# Tuning a nanobody against a Pseudoalteromonas DUF4879 protein

The target was a DUF4879 domain-containing protein from Pseudoalteromonas.

Target sequence: MVRSQQGGDQTILAGDFSTGSTNHGGSYLFVYAWQVGYGNPNNATMNGLSKSAALREARCGSNLHRCQAGETVTGWLYGWDFTGQSAGQVKASANSVASPFGYWSDSLYIN

Starting nanobody, numbered sequentially along the chain: DVQLQASGGGSVQAGGSLRLSCVASQNLFDFLSTGWYRQVPGSQRERVALIFDDRTNYAGSVEGRFTISRDNAKNSIYLQMNNLKPEDSAVYYCRALDPPTYWGQGTQVTVSS

Predicted structure:
Amino acid sequence: MVRSQQGGDQTILAGDFSTGSTNHGGSYLFVYAWQVGYGNPNNATMNGLSKSAALREARCGSNLHRCQAGETVTGWLYGWDFTGQSAGQVKASANSVASPFGYWSDSLYIN
Amino acid sequence: DVQLQASGGGSVQAGGSLRLSCVASQNLFDFLSTGWYRQVPGSQRERVALIFDDRTNYAGSVEGRFTISRDNAKNSIYLQMNNLKPEDSAVYYCRALDPPTYWGQGTQVTVSS
């Protein structure tokens, strides 16, 4: 998901490589990713800028909703703050910390 | 399942005001954002206002006239609509983003010239 003052909240579907006709920018720009399973986020990059995750939140259930008390964690929500950036490629990744151990990455062009 | 119940729609003259309410079945902090969208027949739903964390977001066409607010104790969001114009006539939907996205049933707003 991409969130900005100009574009509002835009859900990014699997297979999407850009924000399409929606422009993002203004007084804030945030990028979110959901990871199924257990992991830790790496720095994300946009326009040569590297940022650590500003948000790492446990998620529960098959839809990765916010956990209620006593629920078993099934994934994570990561967020990166790219406020001040305009159009460009964002790249994000994380490592799995449970079996099977691995690495995932994704990229998105933000208009 | 998340339930969203919107209310407060009606008919007003241009320049008038309305206040929309939306009650959620769970805590509003459980959502990444909550807000209002509107739709006229034959068009897609368009963003009106969002609220998330301590921030608000408005479509340019309503900024300065509409105010979104939140009451977490009542699991409710509100839309204060002032200086209404005929082009504000639409069905207004409350929305909550988790994932997935949840929609209320909508409430009709009609502004006469």

Every structure and every effect on binding described here was computed, and none was measured.

## Candidate 1: N57E

The nanobody's N57, in CDR2, hydrogen-bonded to the target's Y28 and Q5 backbone. With glutamate in its place, the candidate ranked worse than the starting nanobody, which remained the working design.

No reliable binding arrangement emerged. Glutamate is longer than asparagine, carries a charge and lacks the amide's hydrogen-bond donor, any of which could have upset these contacts.

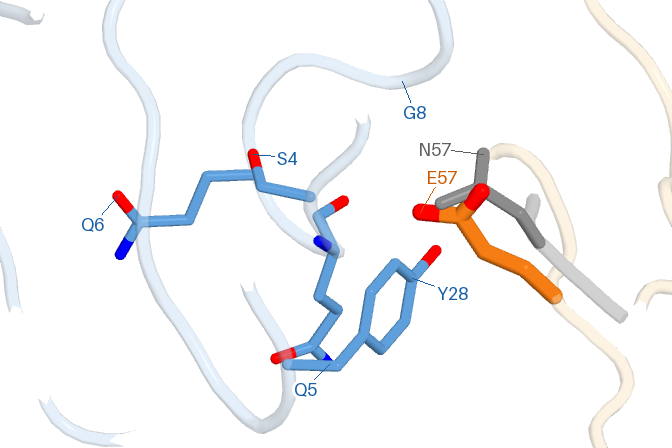
N57E near target residues Q5 and Y28, with the old side chain in gray, the new one in orange and the target's residues in blue. These views use one predicted model apiece and draw its polar contacts as dashes; the discussion ignores those that don't recur across predictions.

## Candidate 2: L32E

In CDR1, L32 rested against the target's W34 and L77 while its backbone hydrogen-bonded to target R3. Changing it to glutamate gave a poorer predicted binder, which was set aside.

The nanobody could not be placed with confidence. Tryptophan and leucine offer a hydrophobic surface, where a carboxylate would probably shed water for little return.

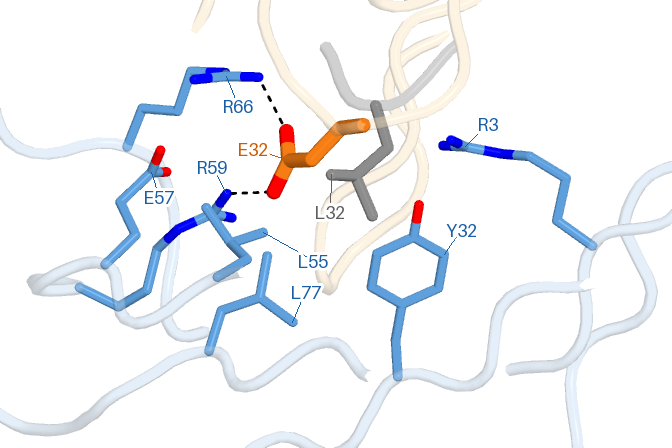
L32E, shown with target residues including R3, R59, R66 and L77.

## Candidate 3: S33K

The next CDR1 residue, S33, hydrogen-bonded to the target's D9. Lysine here was predicted to be damaging, so serine stayed.

The modelled complex was too uncertain to interpret. Although lysine can pair with aspartate, a site that suits a short hydroxyl group may have had no room for so long a side chain.

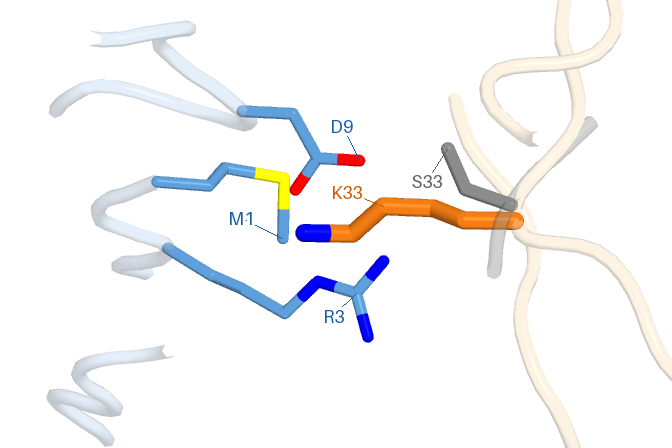
S33K laid onto the working design's pose, beside target residues M1, R3 and D9.

## Candidate 4: F52M

F52 in CDR2 lay against the target's R3 and Y28. When it became methionine, predicted affinity was lower, and the change was dropped.

There was no dependable pose to inspect. Methionine is also hydrophobic, but its flexible chain probably made a poor substitute for a flat ring against arginine and tyrosine.

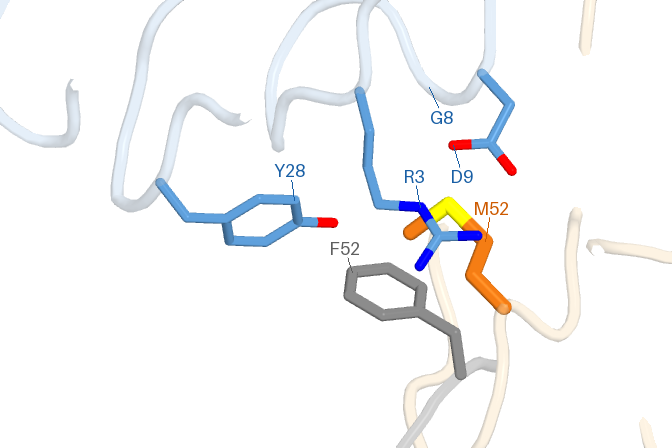
F52M among target residues R3, G8, D9 and Y28.

## Candidate 5: L50N

L50, also in CDR2, sat against G8 and D9 in a target loop. The asparagine version was predicted to bind worse and was not kept.

Its position on the target was uncertain. Glycine leaves the target's backbone exposed to close packing, which leucine's nonpolar branches may have supplied better than a polar amide.

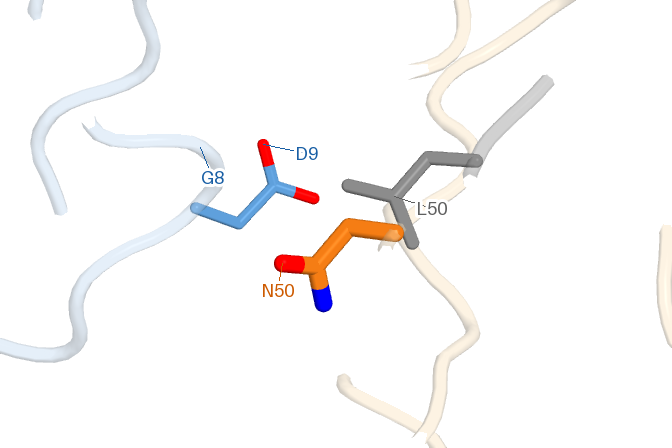
L50N next to the target's G8 and D9.

## Candidate 6: N57Y

This candidate put tyrosine at the nanobody's N57, the hydrogen-bonding partner of the target's Y28 and Q5 backbone. It ranked worse, leaving the working design unchanged.

The prediction did not settle on a convincing complex. An aromatic ring could in principle stack on target Y28, but it probably could not reproduce asparagine's compact hydrogen-bonding geometry.

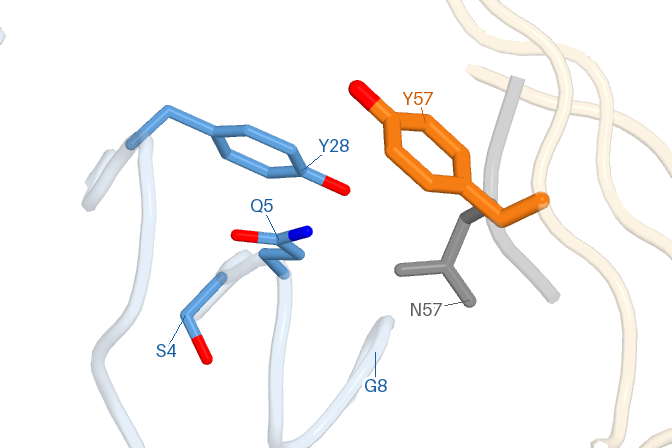
N57Y with target residues S4, Q5, G8 and Y28.

## Candidate 7: L32Y

The nanobody's L32, which touched the target's W34 and L77, was changed to tyrosine. The result was a poorer predicted binder, and leucine was retained.

No trustworthy contacts could be read. Taken with the glutamate result, this suggested that the patch favored a moderately sized aliphatic residue over either a charge or a bulky, polar-tipped ring.

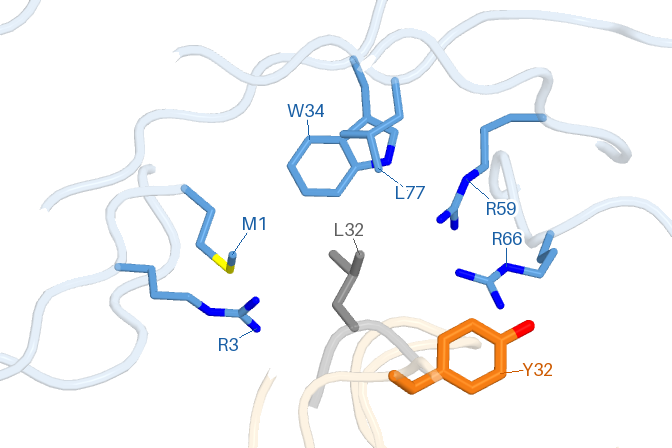
L32Y overlaid on the working design's pose, with target residues including R3, W34 and L77.

## Candidate 8: D30F

D30 in CDR1 only grazed the target's R66. Replacing it with phenylalanine lowered predicted affinity, so the change was discarded.

The binding mode became uncertain, which such a faint original contact did not explain. A large hydrophobic ring may have been awkward at the edge of the interface, or may have altered the CDR1 loop.

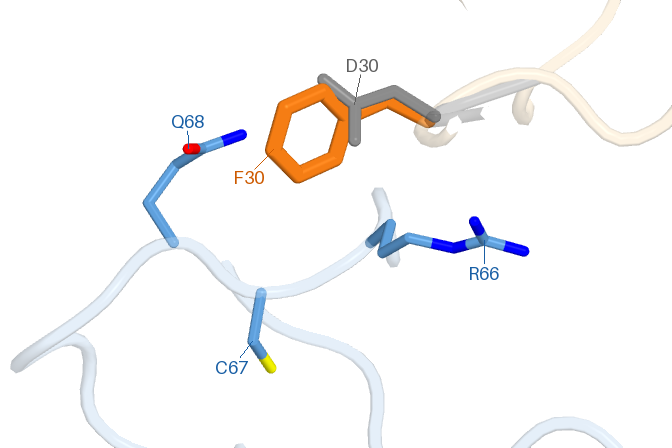
D30F laid onto the working design's pose, near target residues R66, C67 and Q68.

## Candidate 9: F29E

F29 in CDR1 used its backbone to hydrogen-bond to the target's R66. With glutamate there, the nanobody was predicted to bind better and became the working design.

E29 kept the backbone bond, while over in CDR3, P100 lost its contact with target N63. These contacts did not account for the gain. A negative charge near the target's arginine may have helped, although no salt bridge appeared.

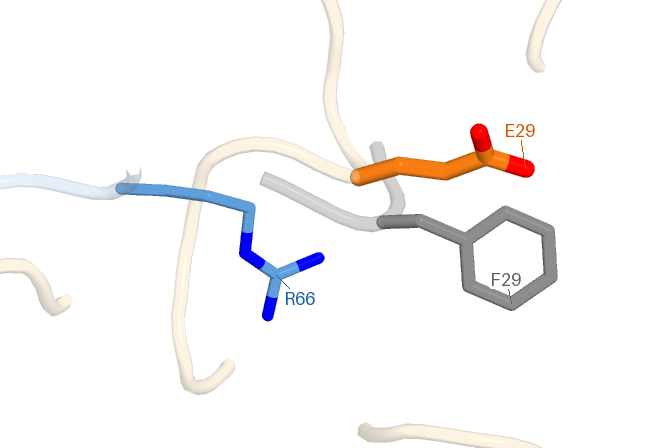
F29E beside the target's R66.

## Candidate 10: P100R

P100 in CDR3 now had no consistent contact with the target. Changing it to arginine was predicted to be advantageous, and the working design became F29E+P100R.

R100 leaned on the target's N63 and hydrogen-bonded to it, while the nanobody's L97 lost contact with target D9. Arginine's reach and hydrogen-bond donors, which proline lacks, probably let it engage this target loop.

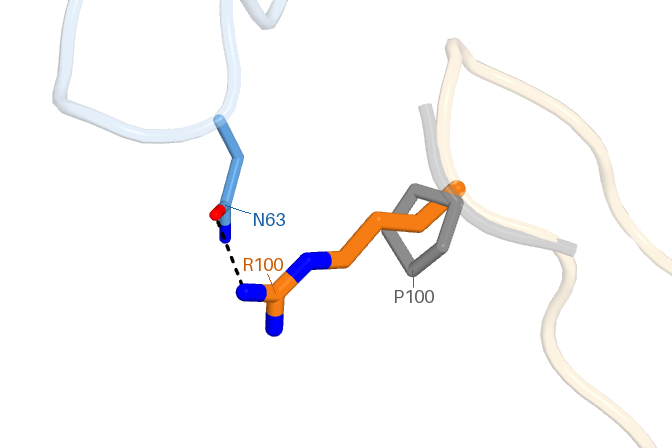
P100R and the target's N63.

## Candidate 11: S33W

The nanobody's S33, still hydrogen-bonded to target D9, was replaced by tryptophan. Predicted affinity was far lower than for the working design, and the change was dropped.

No credible placement was found. Lysine and tryptophan differ greatly in chemistry but both dwarf serine, so crowding and loss of the hydroxyl were the likeliest shared causes.

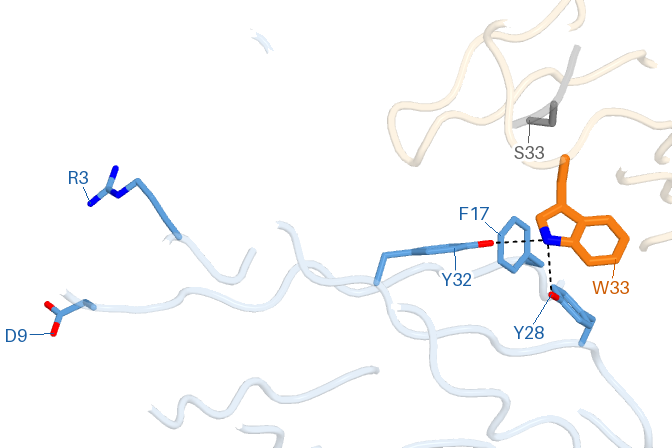
S33W with target residues including R3, D9 and Y28.

## Candidate 12: L50P

Proline was tried at the nanobody's L50, which lay over the target's G8 and D9. This candidate ranked far worse and went no further.

Its contacts could not be established. Like asparagine, proline removed leucine's projecting nonpolar surface. It also restricts the backbone and lacks an amide hydrogen, so it may have distorted the start of CDR2.

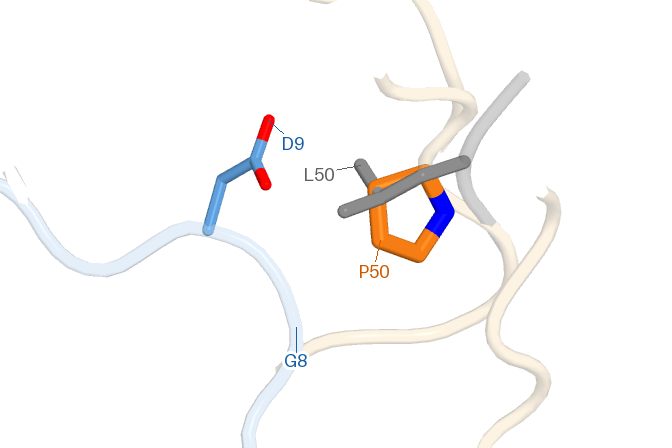
L50P superimposed on the working design's pose, by target residues G8 and D9.

## Candidate 13: R55S

R55 in CDR2 rested against the target's Y28. Shortening it to serine produced a poorer predicted binder, so arginine stayed.

S55 made no lasting contact with the target. A long side chain can lie along an aromatic ring, and serine was presumably too short to do so.

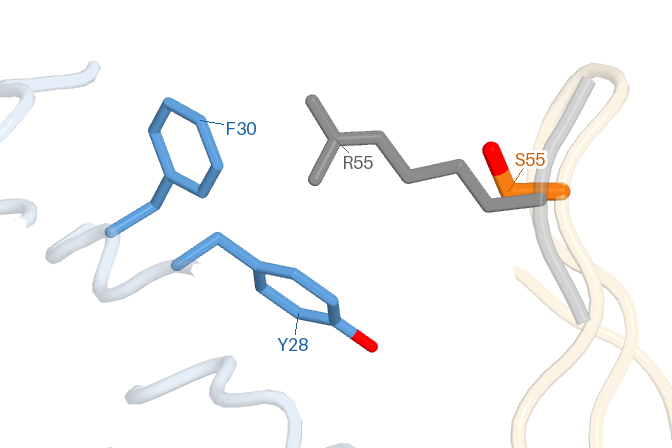
R55S near the target's Y28 and F30.

## Candidate 14: N57D

In the working design, N57 hydrogen-bonded to the target's Y28 and to the backbone of its S4 and Q5. With aspartate substituted, the nanobody was predicted to bind far worse, and asparagine was kept.

D57 still hydrogen-bonded to target Y28 and also pressed against it, but the backbone bonds were gone. Elsewhere, the nanobody's R47 gained a hydrogen bond to the target's Q5 backbone, its R95 formed a salt bridge with target D9, and its L50 lost contact with that aspartate.

The additions evidently did not compensate. Aspartate has nearly asparagine's shape but lacks its donor group, so the neutral amide was probably what mattered, consistent with the glutamate and tyrosine results.

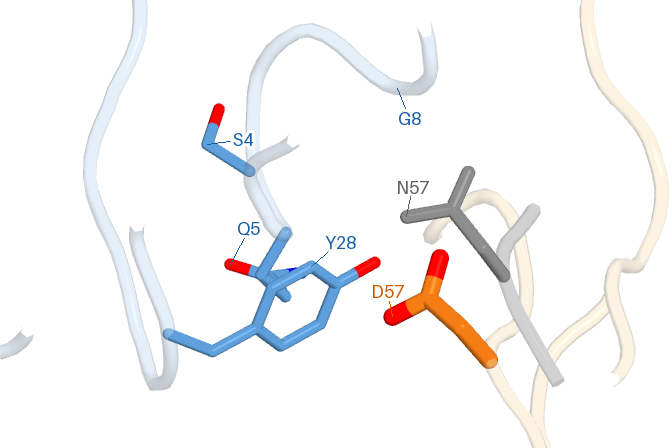
N57D among target residues S4, Q5, G8 and Y28.

## Candidate 15: D30N

The nanobody's D30, now just brushing the target's R66 and Q68, became asparagine. The change was predicted to be tolerated, ranking about the same, and the working design kept aspartate.

N30 formed a hydrogen bond to target Q68, perhaps worth little more than the bonds to water it replaced. Set beside the phenylalanine result, this suggested that being small and polar mattered more here than being charged.

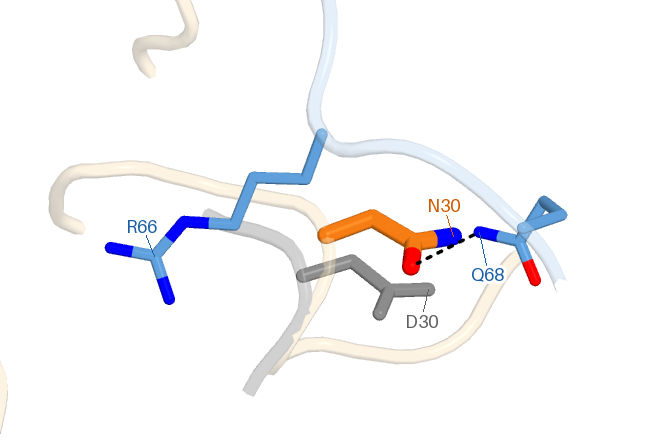
D30N beside target residues R66 and Q68.

## Candidate 16: P99R

P99 in CDR3 touched the target's W34, N63 and L64. Arginine at this position gave a better predicted binder, and the change joined the working design.

R99 stayed against target W34 and L64 but no longer touched N63. Nearby, the nanobody's R95 gained a hydrogen bond to the target's D9 backbone, and its T101 gained one to target T11. Removing proline may have let CDR3 settle differently, while arginine's long stem preserved much of the packing.

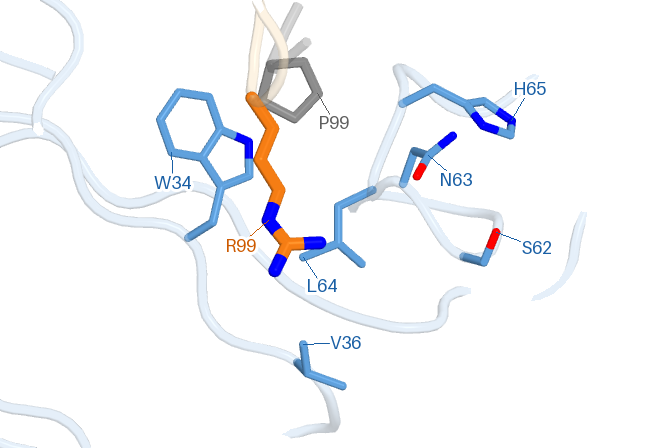
P99R with target residues including W34, N63 and L64.

## The resulting design

The best design was F29E+P100R+P99R. It ranked far better than the starting nanobody, with moderate confidence in its predicted interface.

Final sequence: DVQLQASGGGSVQAGGSLRLSCVASQNLEDFLSTGWYRQVPGSQRERVALIFDDRTNYAGSVEGRFTISRDNAKNSIYLQMNNLKPEDSAVYYCRALDRRTYWGQGTQVTVSS

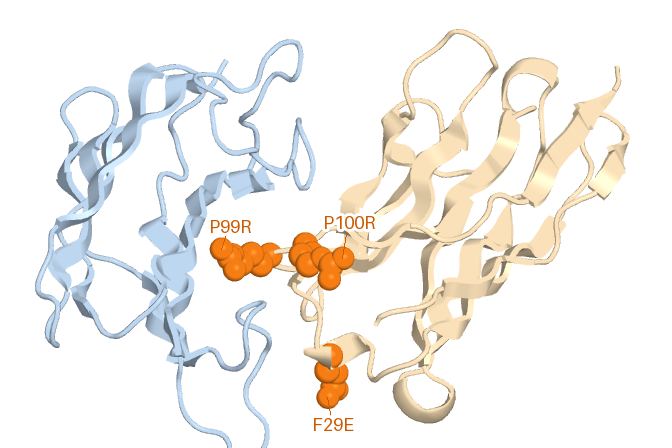
The whole final complex, with the target in pale blue, the nanobody in pale orange and the side chains that differ from the start as orange spheres.

## What this target wants from a binder

The predictions favored keeping the nanobody's nonpolar contacts: leucine at 32 against the target's M1, W34 and L77, leucine at 50 over its G8 and D9, and phenylalanine at 52 against its R3 and Y28. They also favored short hydrogen-bonding side chains, with serine at 33 for target D9 and asparagine at 57 for the target's Y28 and Q5 backbone. Arginine was preferred to serine at 55, although it made no steady contact in the final complex.

Predicted gains came from glutamate at nanobody position 29, near target R66, and from arginines replacing the CDR3 prolines at 99 and 100, facing target W34, N63 and L64. The final interface also included the framework's R47 bonding to the target's Q6 backbone and CDR3's D98 pairing with target R59. Neither was varied, nor were the nanobody's R95, L97 and T101, so their preferences remained untested.

On the nanobody, the predictions argued against large side chains at 33, glutamate or tyrosine at 32, asparagine or proline at 50, methionine at 52, and phenylalanine in place of a small polar residue at 30. At 57 they disfavored every replacement tried, even the similarly shaped aspartate.